The target is a helix-turn-helix transcriptional regulator from Actinomycetes.

Target sequence: MSTTVEPLTVTARRWAHGWELIISEDDATQVRSLAHARQQVRDYLDTIDPDTDHSEVEIRLIPEEGADQIEQARRARQEAEAAEAQAAQAIREVVADLRHRRGYSITDTAALLGLSRGRISQLEQARSRAA

Starting binder sequence: SDEEQLKIAQEMHDEYEKRVKAGPPSEAAERQLKKLLKAIEAGDPKAADALLEQLQYMLKMFPKQ

The two are predicted to dock like this:
């Protein structure tokens, strides 16, 4: 159904000498610093499961503590990305209306929207390809 | 060999116990030791070698006594 590749969720648990990285019930590793966590998870998986290519696996690190705050920040970013996508679509629709339905020139359309003529041309080109 | 790998696994278990005296245990290292022993019991030397490599890496993170 979905064409989206799901990330591998790895739980990071604080430990006296660094961090434990819990991959699954049977698989776990460690690092001294989370800066190296994603690479160490890949190295671990490459070692124990060499028949699978892990170089492209997206690894999502979730700490045992603080996960709610991180999830809230992730959700806020996703909402901002969606709002940006909606705004971009709205601008393309306005440009299409002004340029093609109302017949305004590129120069006049740019002036009305406060955009450059080049930007209007780019927006028309992107809509034409999407159609 | 199976006997040689089992001896190495026992040595790693002993080293782990010495390292844990210096600080709290590592669940990751304990899981790895259990998997190593299971791979040796199953007669899978390739899996045992891979697990041994990862366990040795993990034990280096424990402080020296």

All structures here are computed, and every binding outcome is a prediction drawn from a modeled interface rather than a measurement.

## Round 1

Together, the binder mutations A50I, L51N and M61R are predicted to weaken binding greatly. The variant cannot be placed reliably on the target. In the starting design, A50 rests against target T47, L51 grazes target I48, and M61 lies among target W15, Q30, V31 and R32. An arginine beside target R32 could be repelled, and asparagine removes a hydrophobic side chain, but these effects cannot be separated. The starting design remains the baseline.

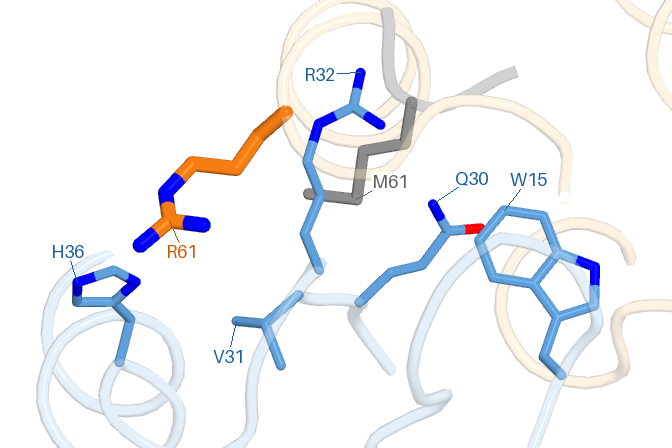
M61R, laid onto the earlier design's pose, is shown with target W15, Q30, V31, R32 and H36 (old side chain gray, new one orange, target residues blue). Here and below, any dashes link polar atoms that lie close in one sampled model; the description keeps to bonds found in a majority of the models.

## Round 2

F62Y is predicted to strengthen binding greatly. Both rings, in the loop after the binder's third helix, lie against target W15. Elsewhere, binder Q32 gains a hydrogen bond to the backbone of target A28 and contact with target Y44, while binder M58 loses its hydrogen bond to target Q30 and binder M61 leaves target W15. Tyrosine adds a hydroxyl while preserving aromatic contact, though the contacts do not explain so large a gain. F62Y enters the baseline.

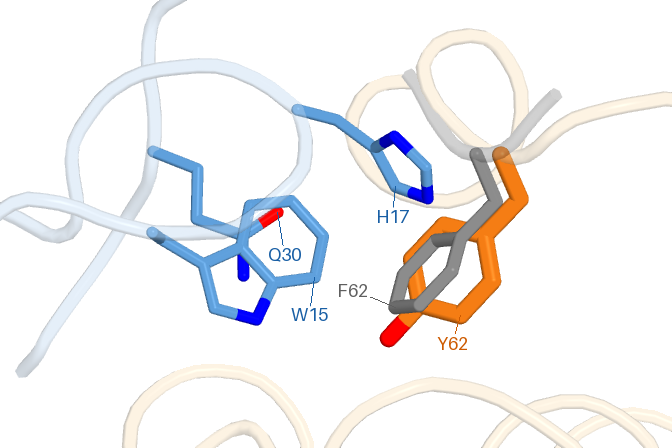
F62Y is shown with target W15, H17 and Q30.

## Round 3

The combination of R31H, K35F and Y57W is predicted to weaken binding greatly, leaving no dependable model of the complex. In the baseline, binder R31 hydrogen-bonds to the backbone of target S24 and E25, K35 forms a salt bridge with target D27, and Y57 hydrogen-bonds to the backbone of target Q30. The new rings may fit poorly or fail to replace these polar links. None is kept.

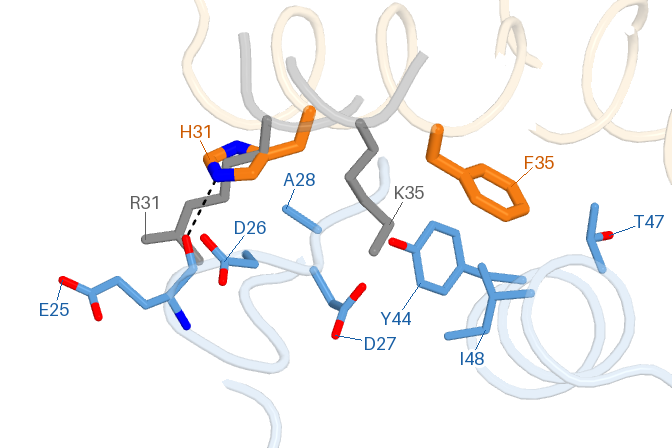
R31H and K35F are shown with target E25, D26, D27, A28, Y44, T47 and I48.

## Round 4

S26N with Q32A is predicted to weaken binding. Asparagine, in the loop before the binder's second helix, retains serine's contact with target W15 and hydrogen bond to target Q30, but not its bond to target E20. Alanine loses glutamine's contacts with target A28 and Y44 and finds no lasting partner. Either loss could contribute, and the baseline stands.

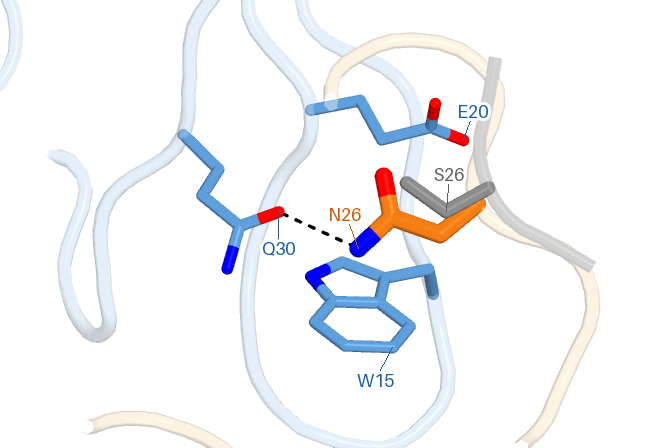
S26N is shown with target W15, E20 and Q30.

## Round 5

With M61S and Y62T, binding is predicted to weaken greatly. No reliable binding arrangement emerges. Binder M61 had covered target Q30, V31 and R32, and Y62 had met target W15. Two short, polar side chains probably cannot cover the same surface. Both mutations are discarded.

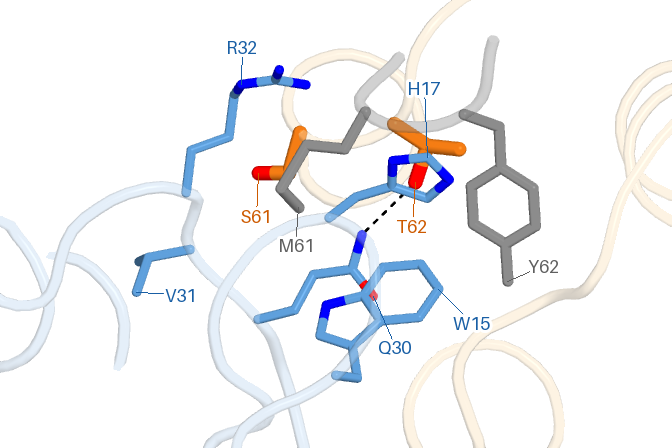
M61S and Y62T are shown with target W15, H17, Q30, V31 and R32.

## Round 6

Pairing E27K with E53N is predicted to weaken binding greatly. On the binder's second helix, E27 forms a salt bridge with target R13, despite lying near the like charge of target E20. Lysine keeps the backbone hydrogen bond to E20 but brings a positive charge up to R13, a plausible source of repulsion. On the third helix, N53 loses glutamate's faint contact with target T47, and binder Y57 no longer bonds to target Q30. The baseline is unchanged.

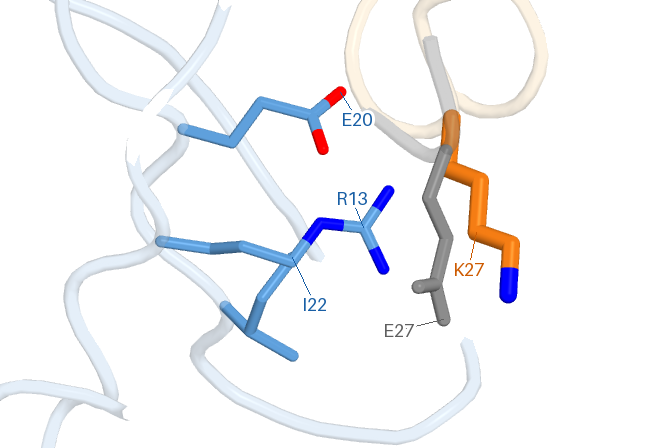
E27K is shown with target R13, E20 and I22.

## Round 7

P24A, R31Q and P63L together are predicted to weaken binding greatly. Binder residue 24 shifts from target A16 and H17 to W15, and residue 63 loses target H17. Q31 bonds to the backbone of target E25, D27 and A28, whereas arginine reached S24 and E25. Binder S26 also loses its hold on target W15, E20 and Q30. Removing a rigid proline may unsettle that loop, although no mutation is tested alone. The set is dropped.

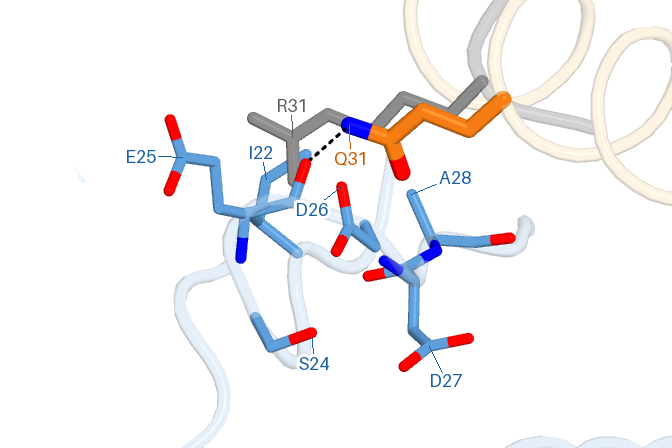
R31Q is shown with target I22, S24, E25, D26, D27 and A28.

## Round 8

On its own, E27Q is predicted to weaken binding. The salt bridge to target R13 becomes a neutral hydrogen bond, while the backbone bond to target E20 persists. Binder R31 also loses its bond to the backbone of target E25. For a side chain of this size and shape, attraction to R13 seems to outweigh repulsion from E20. The baseline keeps E27.

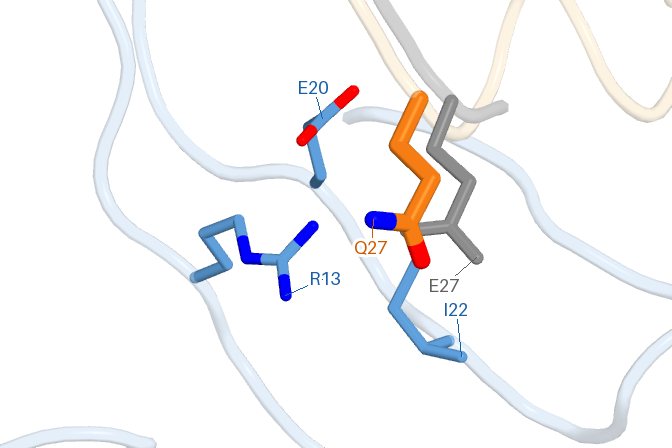
E27Q is shown with target R13, E20 and I22.

## Round 9

Binding is predicted to weaken with K35H, A50Q and M58L. Binder H35 replaces the salt bridge to target D27 with hydrogen bonds to D27 and the backbone of target D26, and touches target I48. Q50 only skims target T47, and L58 keeps target Q30 but loses T29. The new bonds may not compensate for the lost charge pair and the reduced contact along the third helix. None is carried forward.

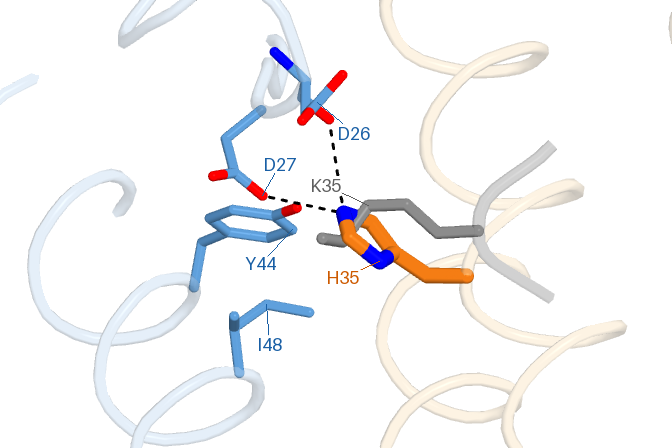
K35H is shown with target D26, D27, Y44 and I48.

## Round 10

S26N, L51V and M61F in combination are predicted to strengthen binding. Binder F61 keeps methionine's contacts with target Q30, V31 and R32 and also reaches target W15, a natural partner for an aromatic ring. N26 behaves as in round 4, and V51, like leucine, only brushes target I48. Binder E27 no longer sits close to the charge of target E20. No single mutation can be credited, and all three join the baseline.

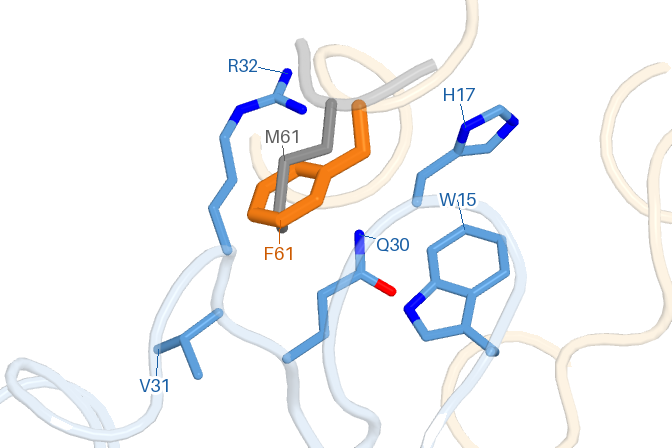
M61F is shown with target W15, H17, Q30, V31 and R32.

## Round 11

The pair R31I and Q32V is predicted to strengthen binding. Binder I31 gives up arginine's hydrogen bond to the backbone of target S24 and settles against target I22, D26, D27 and A28. V32 sheds glutamine's bonds to target D26, A28 and Y44, retaining only slight contact with A28. Nonpolar burial near target I22 and A28 may be worth more than those bonds, which must compete with water. Both mutations pass into the baseline.

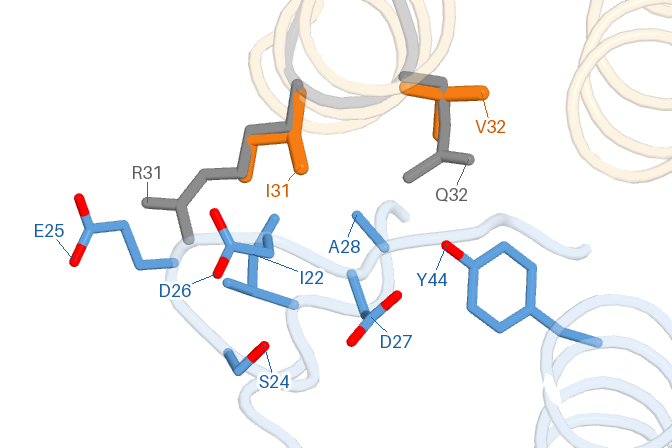
R31I and Q32V are shown with target I22, S24, E25, D26, D27, A28 and Y44.

## Round 12

N26V is predicted to weaken binding. Valine still touches target W15 and E20, but cannot make the hydrogen bond to target Q30 that both serine and asparagine provide. Binder P24 also shifts from target A16 to W15. The lost bond is a likely cause, and N26 stays in the baseline.

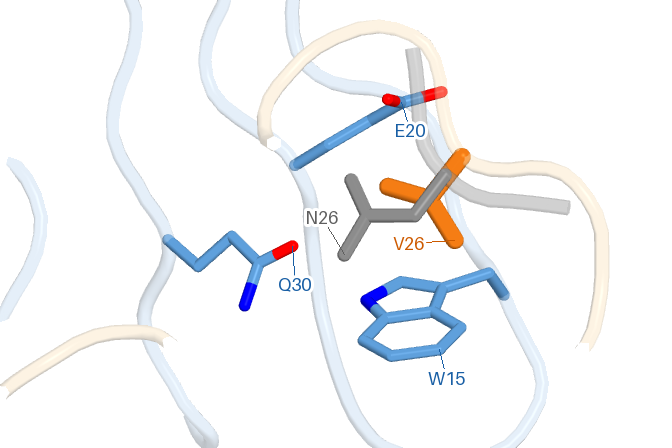
N26V is shown with target W15, E20 and Q30.

## Round 13

Reverting with F61M is predicted to leave binding essentially unchanged. Methionine covers target W15, Q30, V31 and R32 as the ring does, missing only H17, and binder K60 regains a backbone hydrogen bond to target R32. Either large hydrophobic residue appears to serve, so the gain in round 10 need not come from the ring. The baseline retains F61.

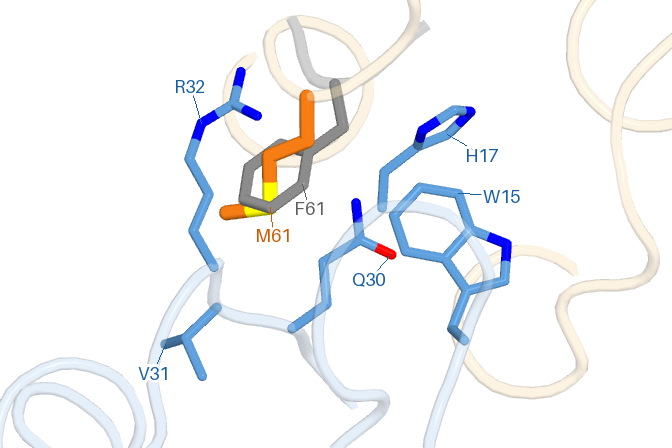
F61M is shown with target W15, H17, Q30, V31 and R32.

## Round 14

Q54V combined with M58L is predicted to weaken binding greatly. The modeling yields no trustworthy complex. On the binder's third helix, Q54 had hydrogen-bonded to target Q40 and T47 and leaned against target Y44, while M58 had covered target T29 and Q30. Valine cannot make those side-chain bonds, and branched leucine may fit less well than flexible methionine. Neither is adopted.

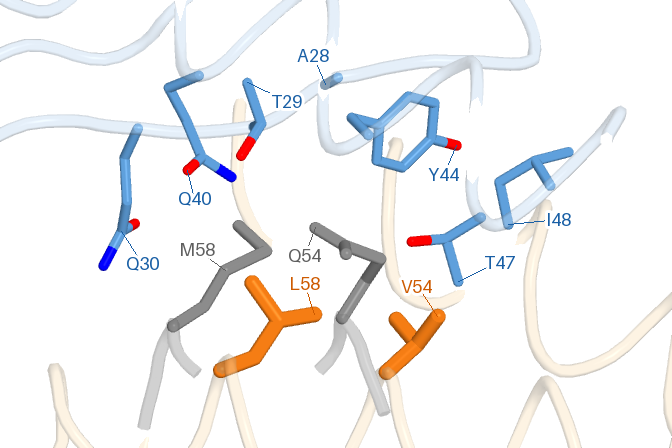
Q54V and M58L, laid onto the earlier design's pose, are shown with target A28, T29, Q30, Q40, Y44, T47 and I48.

## Round 15

Little change in binding is predicted for E27W. Tryptophan loses the salt bridge but lies against target R13, keeps the backbone bond to target E20 and removes the nearby like charge. A broad ring against arginine may compensate in a way that the glutamine of round 8 cannot, so negative charge appears dispensable here. E27 remains in the baseline.

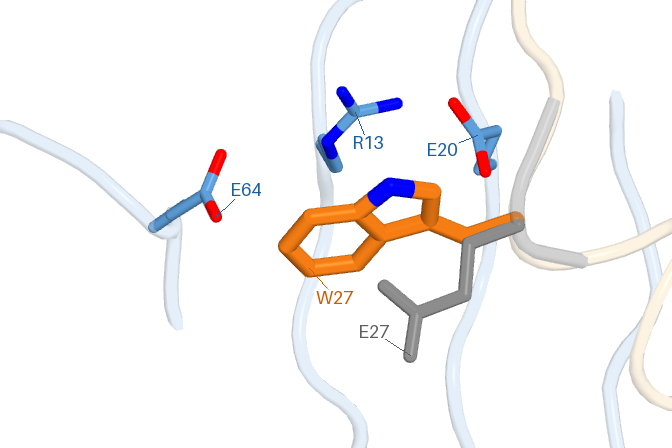
E27W is shown with target R13, E20 and E64.

## Round 16

With E27Y, V32I and Y62F, predicted binding stays about level. Binder Y27 trades the salt bridge with target R13 for contact with target I22, I32 reaches target A28 and Y44, and F62 stays against target W15. Binder V51, Y57 and F61 lose contact with target I48, Q30 and H17, respectively. Gains may offset losses, including any cost of reversing round 2. The baseline holds.

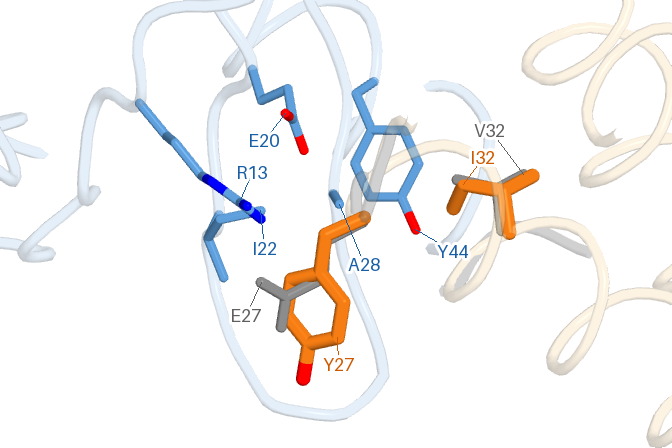
E27Y and V32I are shown with target R13, E20, I22, A28 and Y44.

## Round 17

A50I alone is predicted to have no appreciable effect on binding. Isoleucine extends alanine's contact with target T47 to I48, but binder V51 loses I48, E53 loses T47, and Q54 loses its bond to target Q40. The added bulk seems merely to redistribute contact. This points toward L51N or M61R as the problem in round 1, although the background differs. A50 is retained.

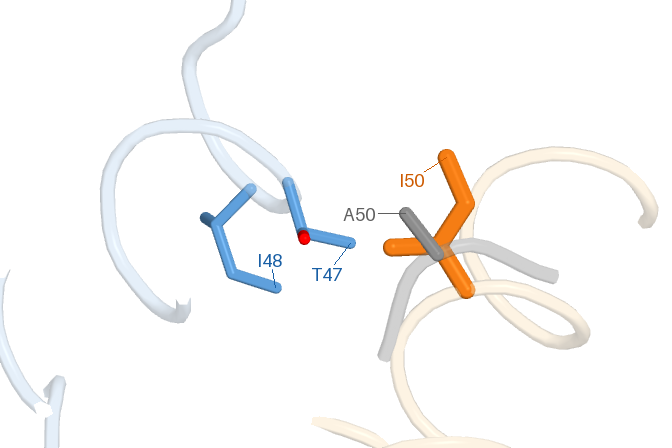
A50I is shown with target T47 and I48.

## What the predictions favor

The best design is the baseline from round 11, carrying S26N, R31I, Q32V, L51V, M61F and F62Y. It is predicted to bind far more strongly than the starting design, with a confidently modeled interface.

Final binder sequence: SDEEQLKIAQEMHDEYEKRVKAGPPNEAAEIVLKKLLKAIEAGDPKAADAVLEQLQYMLKFYPKQ

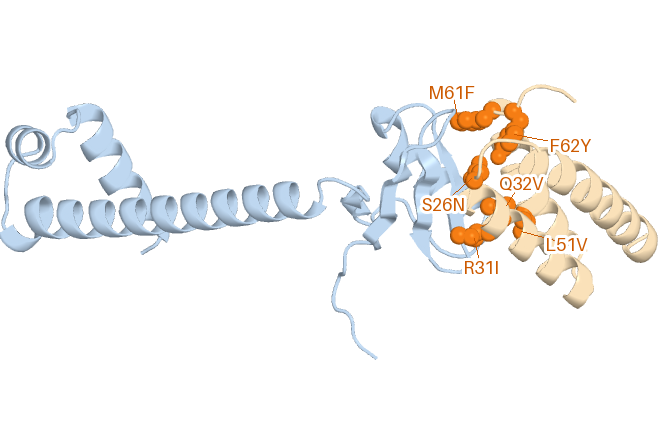
The final complex is shown with the target pale blue, the binder pale orange and side chains that differ from the start as orange spheres.

Around target W15, the predictions favor large side chains: phenylalanine or methionine at binder position 61, and an aromatic residue at 62, where tyrosine wins the direct comparison. Position 26 suits a small polar residue that can hydrogen-bond to target Q30. Position 27, facing target R13, accepts glutamate or a large aromatic ring. Near target I22 and A28, isoleucine at 31 with valine at 32 is favored as a pair.

Evidence from combined mutations also supports keeping binder K35 opposite target D27, Q54 bonded to target Q40 and T47, and Y57 and M58 against target Q30. Position 50 tolerates alanine or isoleucine.

The predictions argue against valine at binder position 26 and glutamine at 27. With less certainty, since each comes with other mutations, they also argue against positive charge facing target R13 or R32, short polar residues at binder positions 61 and 62, leucine at 58, and removal of the prolines at 24 and 63.